Side-chain replacements in a nanobody against a nucleotidyl transferase domain protein

The target was a polymerase nucleotidyl transferase domain-containing protein from the FCB group.

Target sequence: MGISDQTIEKLRKFCKSCGINTMYLFGSYARNEADSASDLDLLVVFDDNLQLSYLDVLKLKEELEKLTGTRIDLLEEKAIRNPLRRKRILEERVLLYAS

Starting nanobody, numbered sequentially along the chain: EVQLVESGGGLVQPGGSLRLSCAASGFYFDLFPMSWVRQAPGKGLEWVSYINRYGDTTNYADSVKGRFTISRDNSKNTLYLQMNSLRAEDTASYYCARLNKSSGRNNVWGQGTLVTVSS

Backbone model:
């Protein structure tokens, strides 16, 4: 199960509206293994003038869920601490938006 | 869709006051620091003032300190510049800017509002 072009366009507009510099797809959607119960896993880099709190990111995740109608796992690239997880994500990620 | 619209400019005598507004739409205004920038006729851009996303940290160019006040109302998606004790050298087009990157890349600008200070 993949992401529709309409959903990709919604995601791109969202990136512009909240200062996301780069957005990638990862996880089951990036591997083309998603089903109707799968989270949409998104990896983001924010513009450097934005100093977002955990609560800000949670609110943006909720706005993304409203926009897409899908459960969202929203991960900041800088927040990846585990080297094995980082390697796996970098290997599978698919670019959705770059400013 | 991301848009900034300045208003409140006009002709004013030296020593007068004006209040500029910048209406924001199409983005999450309360996430972004903002600035006012001006351009005098025939001159380059000059940074005027900065405000953080919460409105609790502000900075000003030396040329305007003590005379200009930047503020914001996040519930109304609006940025303000109160300009007091205006001088002829304050004559310029004033632009509000949404600050994305320190490099200036991806910053969003309004179309500007003209302030003319003349006796």
């Amino acid at each position: 199960m993949g992401i529709s072009d309409q959903t990709i366009e919604k995601l791109r507009k969202f990136c512009k509206s909240c200062g996301i510099n780069t957005m990638y797809l990862f996880g089951s959607y990036a591997r083309n293994e998603a089903d109707s119960a799968s989270d949409l896993d998104l990896l983001v880099v924010f513009d450097d003038n934005l100093q977002l709190s955990y609560l800000d990111v949670l609110k943006l995740k909720e706005e993304l869920e409203k926009l897409t109608g899908t459960r969202i796992d929203l991960l900041e690239e800088k927040a990846i601490r585990n080297p094995l997880r980082r390697k796996r994500i970098l290997e599978e990620r698919v670019l959705l938006y770059a400013s | 869709e991301v848009q900034l619209v300045e208003s409140g400019g006009g002709l004013v005598q030296p020593g007068g006051s004006l209040r500029l507004s910048c209406a924001a739409s199409g983005f999450y205004f309360d996430l972004f620091p903002m600035s006012w920038v001006r351009q005098a006729p025939g001159k380059g851009l000059e940074w005027v003032s900065y405000i953080n996303r919460y409105g609790d940290t502000t900075n000003y160019a030396d040329s305007v300190k003590g005379r200009f006040t930047i503020s914001r109302d996040n519930s109304k998606n609006t940025l303000y510049l109160q300009m007091n004790s205006l001088r002829a050298e304050d004559t310029a087009s004033y632009y509000c800017a949404r600050l994305n990157k320190s490099s200036g890349r991806n910053n969003v600008w309004g179309q500007g509002t003209l302030v003319t200070v003349s006796s």

All structures and binding effects described here were computed rather than measured.

The first mutant carried Leu31Val in CDR1 and Asn106His in CDR3. In the starting nanobody, which served as the reference, Leu31 lay against target Cys18, Leu52 and Leu60, and Asn106 hydrogen-bonded to target Ser99. The pair was a large predicted loss for binding. No reliable pose emerged; valine may have been too short for this hydrophobic patch, although either replacement could have been responsible.

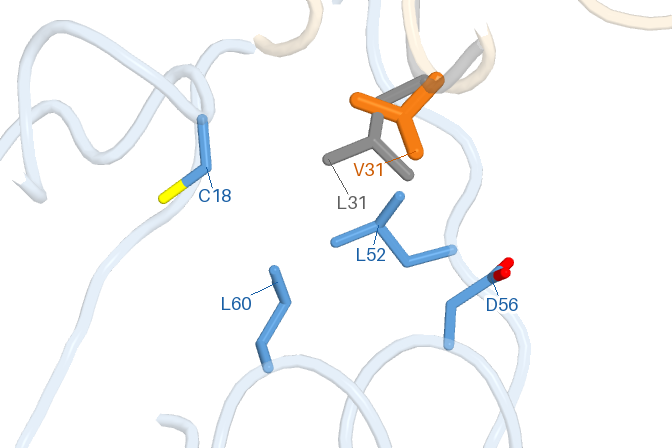
Leu31Val overlaid on the reference pose, with the old side chain gray, the new one orange, and target Cys18, Leu52, Asp56 and Leu60 blue. The close-ups each come from a single predicted structure, whose polar contacts are dashed; the discussion ignores those that don't recur across predictions.

Pro33Thr was examined next, at a CDR1 proline that only grazed target Asn49. Predicted binding was diminished by it. The mutant could not be placed with confidence, perhaps because proline had helped to shape the loop.

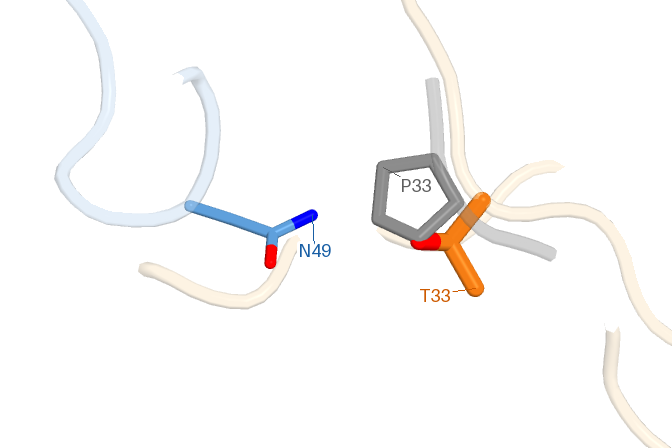
Pro33Thr beside target Asn49.

Ser102Ile replaced a CDR3 serine that hydrogen-bonded to target Asp48 through both backbone and side chain. Modelled binding worsened greatly. The pose became uncertain, plausibly because isoleucine brought hydrophobic bulk and no hydroxyl to an acidic loop.

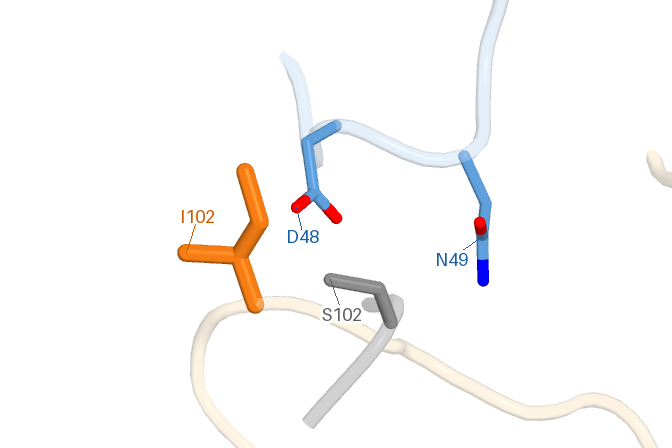
Ser102Ile overlaid on the reference pose, near target Asp48 and Asn49.

Phe32Ser was combined with Lys101Ser. Phe32 in CDR1 rested on target Cys18, Gly19 and Leu50, while Lys101 in CDR3 touched target Asp47 and made a backbone hydrogen bond to Asn49. The combination was a large computed loss. No dependable complex was found; removal of the aromatic ring was a plausible cause, but was not tested alone.

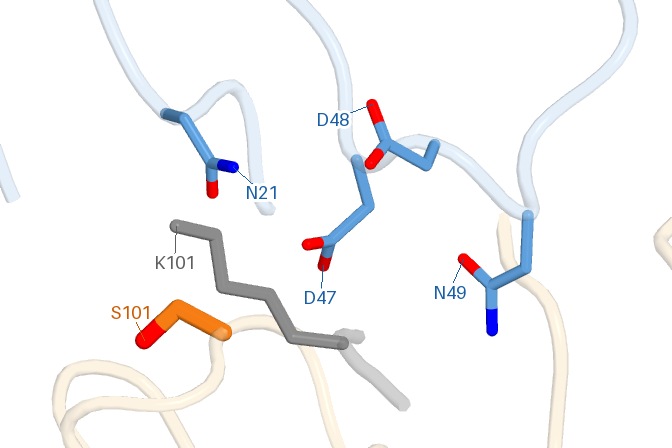
Lys101Ser near target Asn21, Asp47, Asp48 and Asn49.

Pro33Glu and Ser102Ala were examined together, altering the proline near target Asn49 and the serine bonded to target Asp48. Predicted binding was much diminished. The pose was unresolved, and either the missing hydroxyl or a new carboxylate near the acidic loop could have contributed.

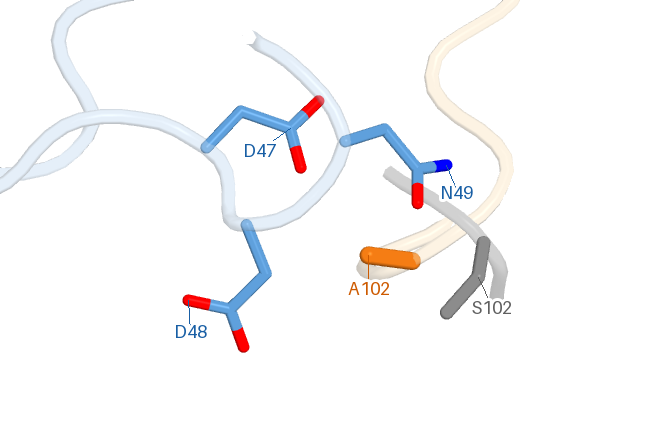
Ser102Ala beside target Asp47, Asp48 and Asn49.

Tyr54Arg changed a CDR2 residue in marginal contact with target Asp56. Computed binding worsened sharply. No convincing pose was obtained despite the complementary charge, and the tyrosine's slight contact did not explain the loss.

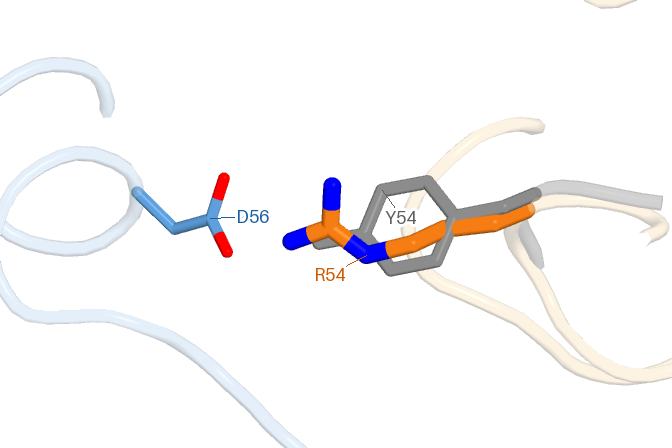
Tyr54Arg near target Asp56.

Phe32Trp enlarged the ring lying against target Cys18, Gly19 and Leu50. It was a predicted loss for binding. The nanobody's placement was uncertain, possibly because the indole was too large for the site.

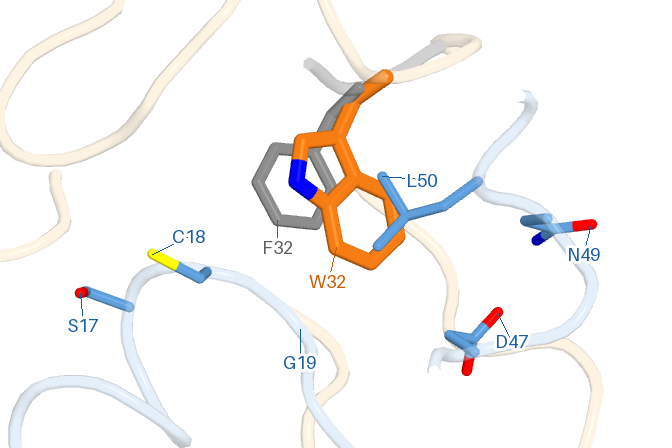
Phe32Trp among target Cys18, Gly19, Asp47 and Leu50.

Arg98Lys and Arg105Glu were examined in CDR3, where the arginines hydrogen-bonded to the target backbone at Lys16 and Ser99, respectively. Modelled binding was diminished, and no trustworthy pose remained. Lysine's shorter reach or glutamate's inability to donate a side-chain hydrogen bond might have accounted for this.

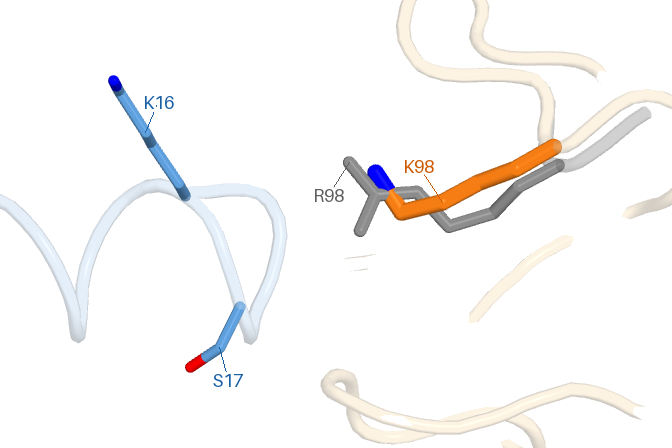
Arg98Lys beside target Lys16 and Ser17.

Leu31Phe was paired with Lys101Ser, changing the leucine on the target's hydrophobic patch and the lysine against target Asp47. Predicted binding improved, and this mutant became the reference. Phe31 kept target Cys18, Leu52 and Leu60 and also reached Leu50 and Asp56. Ser101 retained the backbone bond to target Asn49 but left Asp47, while nanobody Tyr28 exchanged target Phe14 for Lys59. Fuller coverage of the patch was a likely reason, although the replacements were not separated.

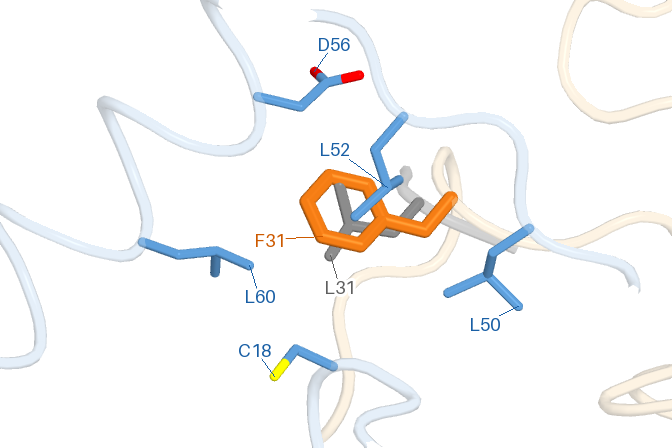
Leu31Phe among target Cys18, Leu50, Leu52, Asp56 and Leu60.

Asn100Ser shortened a CDR3 residue that touched and hydrogen-bonded to target Asp47 and paired backbone to backbone with Asn49. It was a computed gain for binding and was carried forward. Serine preserved those interactions, nanobody Ser101 and Asn106 now met Asp47, and Asn106 hydrogen-bonded to it. The smaller side chain probably let the loop settle around the aspartate.

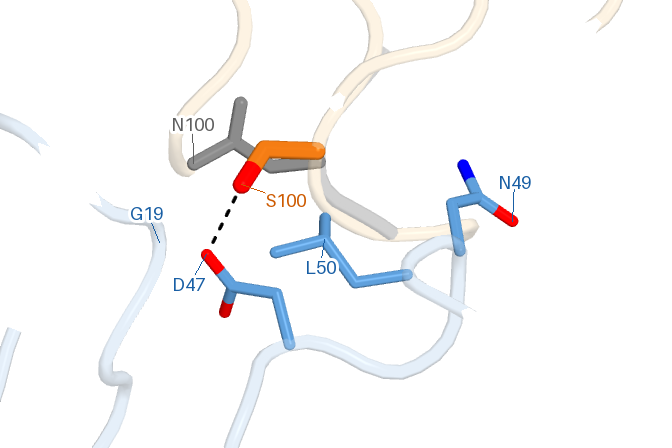
Asn100Ser near target Gly19, Asp47, Asn49 and Leu50.

Phe31Asn was then examined, at the ring contacting target Cys18, Leu52, Asp56 and Leu60. Predicted binding was greatly diminished by it. No reliable pose was found, suggesting that a small polar amide could not cover this largely nonpolar surface.

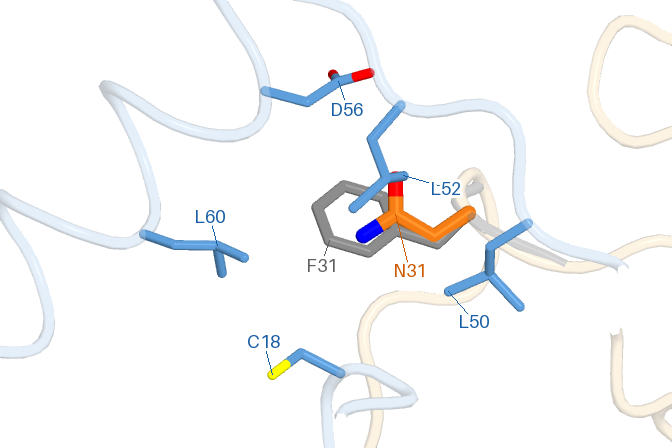
Phe31Asn overlaid on the reference pose, near target Cys18, Leu52, Asp56 and Leu60.

Phe31Met replaced the same ring, together with Arg53Phe in CDR2. Arg53 formed a salt bridge with target Asp56 and a hydrogen bond to the backbone of Gln51. Modelled binding worsened severely, leaving the complex ill defined. Phenylalanine could supply neither polar interaction, and flexible methionine may have been a poor substitute for a ring.

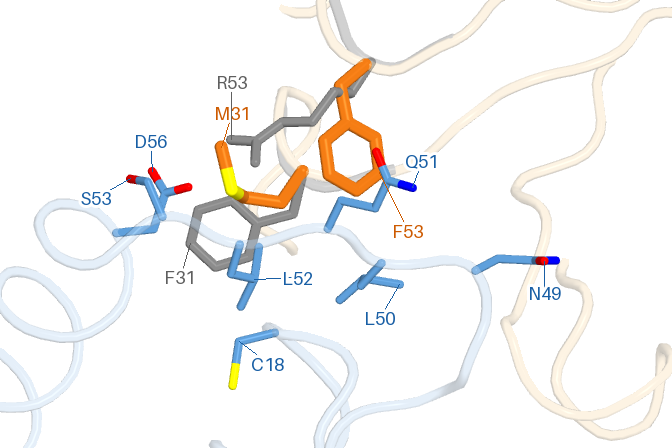
Phe31Met and Arg53Phe overlaid on the reference pose, near target Cys18, Gln51, Leu52 and Asp56.

Phe32Tyr added a hydroxyl to the ring on target Cys18, Gly19 and Leu50. It was a large predicted loss. Tyrosine stayed against Leu50 and hydrogen-bonded to target Asp47 and the Gly19 backbone, but no longer lay on Cys18. Nanobody Ser100 and Asn106 lost their hydrogen bonds to Asp47, and Ser101 lost contact with it. The hydroxyl apparently competed with CDR3 for the aspartate, making new bonds at the expense of existing ones.

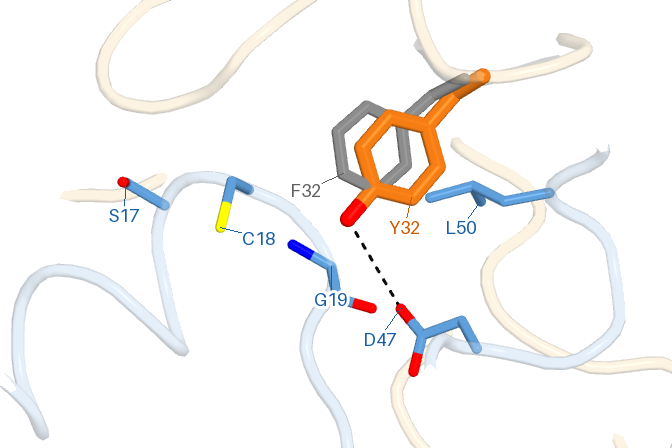
Phe32Tyr among target Cys18, Gly19, Asp47 and Leu50.

Tyr28Ser and Asn106Gln were examined jointly. Tyr28 in CDR1 contacted target Cys18, Lys59 and Leu60 and shared a backbone hydrogen bond with Ser17, while Asn106 bonded to target Asp47 and Ser99. Computed binding was strongly diminished. With no credible pose, lost aromatic packing could not be distinguished from a poor fit of the longer amide.

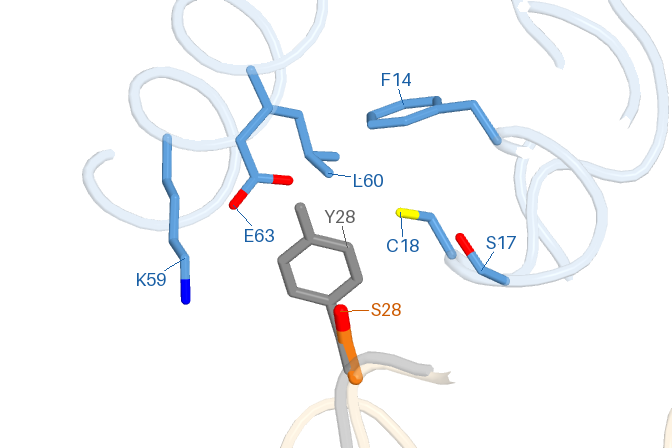
Tyr28Ser near target Ser17, Cys18, Lys59 and Leu60.

Gly26Glu and Tyr28Phe changed a CDR1 glycine that brushed target Ser17 and the tyrosine against target Cys18, Lys59 and Leu60. Predicted binding improved, making this the reference. Glu26 remained peripheral, whereas Phe28 kept the tyrosine's interactions and added packing against target Phe14, Ser17 and Glu63. Without its hydroxyl the ring may have seated better against the helices, though a contribution from Glu26 could not be excluded.

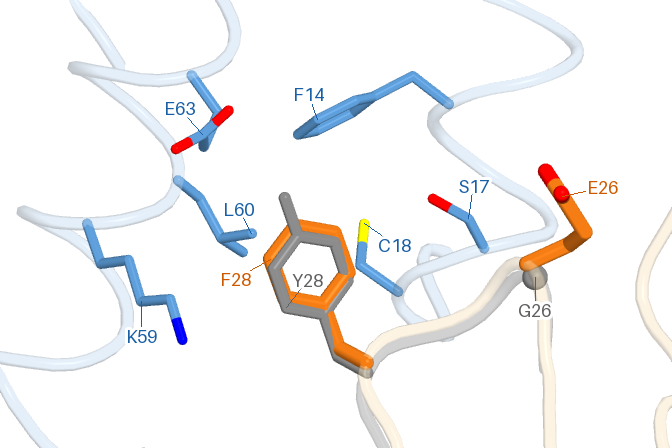
Tyr28Phe and Gly26Glu with target Phe14, Ser17, Cys18, Lys59, Leu60 and Glu63.

Phe27Ile replaced a CDR1 ring resting on target Ser17. It was a modelled loss for binding. Ile27 instead touched target Glu63 and made a backbone hydrogen bond to Lys59, while nanobody Phe28 lost both its packing and its backbone bond with Ser17. Nanobody Val2 and Arg98 picked up Ser17, and Phe31 reached target Leu50, but these contacts seemingly did not compensate for a displaced CDR1.

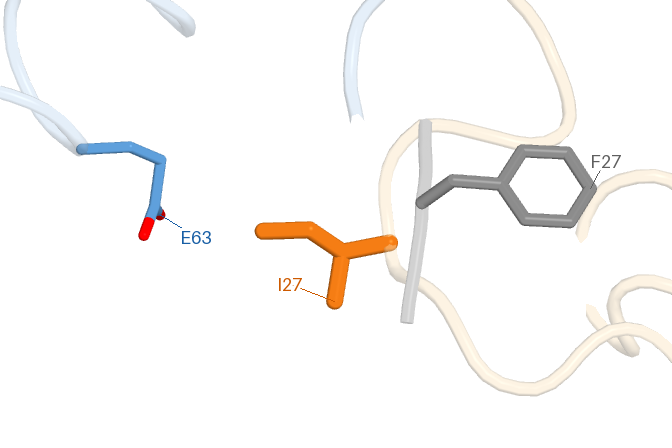
Phe27Ile near target Glu63, with the reference nanobody overlaid on the mutant's pose.

Arg98Val and Ser100Arg were examined as a pair. Arg98 bonded to the backbone of target Lys16, and Ser100 lay against target Asp47 with a backbone bond to Asn49. Predicted binding was heavily diminished. Arg100 kept those contacts and added a salt bridge to Asp47, and nanobody Phe31 and Ser102 gained contacts with target Leu50 and Asn49, respectively. However, Val98 made no lasting contact, and nanobody Asn106 lost its bond to Asp47. These losses may have outweighed the new charge pair.

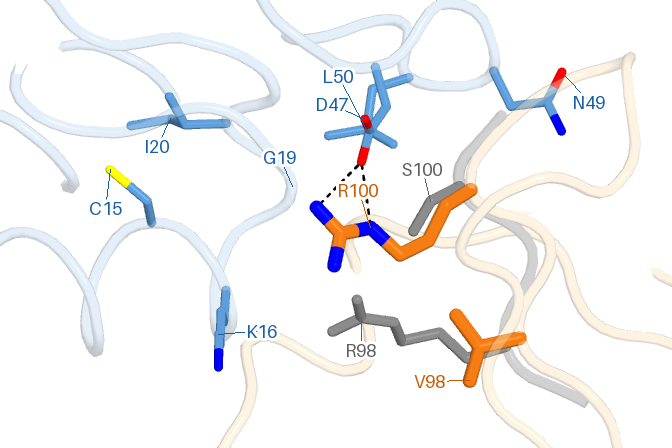
Ser100Arg and Arg98Val near target Lys16, Gly19, Asp47 and Asn49.

Phe31Tyr and Ser101Asn altered the ring on the target's hydrophobic patch and the serine adjoining target Asp47 and Asn49. Computed binding worsened greatly. Tyr31 retained the ring's contacts and hydrogen-bonded to the backbone of target Asp56, while Asn101 bonded to Asp47 but gave up the backbone bond to Asn49. That loss, or the cost of stripping water from the hydroxyl, may have been responsible.

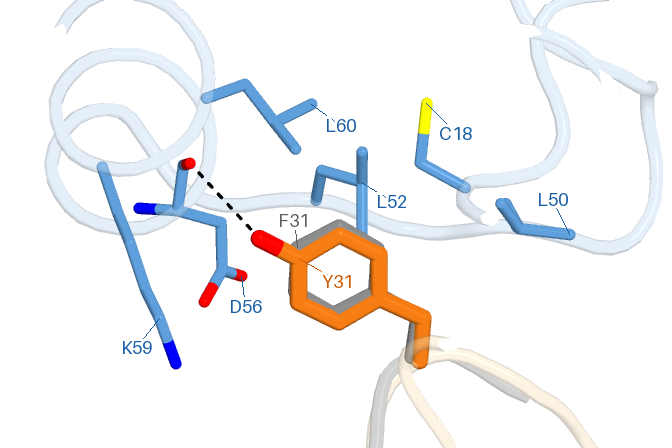
Phe31Tyr among target Cys18, Leu52, Asp56 and Leu60.

The best design carried Gly26Glu, Tyr28Phe, Leu31Phe, Asn100Ser and Lys101Ser. Its interface was confidently modelled, and it was predicted to bind far better than the starting nanobody.

Final sequence: EVQLVESGGGLVQPGGSLRLSCAASEFFFDFFPMSWVRQAPGKGLEWVSYINRYGDTTNYADSVKGRFTISRDNSKNTLYLQMNSLRAEDTASYYCARLSSSSGRNNVWGQGTLVTVSS

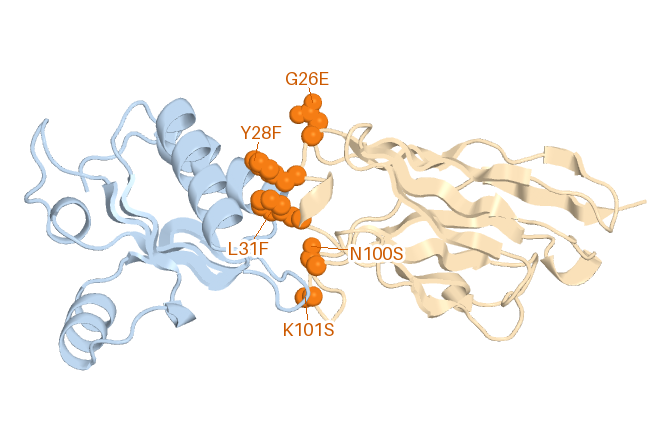
The final complex, with the target pale blue, the nanobody pale orange, and side chains differing from the start as orange spheres.

Overall, the predictions favored phenylalanine at nanobody positions 27, 28, 31 and 32, covering the target surface around Ser17, Cys18, Leu50, Leu52 and Leu60. Against the target's Asp47 to Asn49 loop they favored compact polar residues, namely serine at nanobody positions 100 to 102 and asparagine at 106. The best design also kept Arg53 opposite target Asp56 and Arg98 at the backbone of target Lys16, although both were replaced only in pairs. The predictions argued against shrinking, enlarging or hydroxylating the CDR1 rings, removing the nanobody's Ser102 hydroxyl, or replacing its Pro33 or Tyr54 merely because they made little contact. Mutants that gained a hydrogen bond or salt bridge while disturbing the existing bonds to the acidic loop were predicted to bind much worse.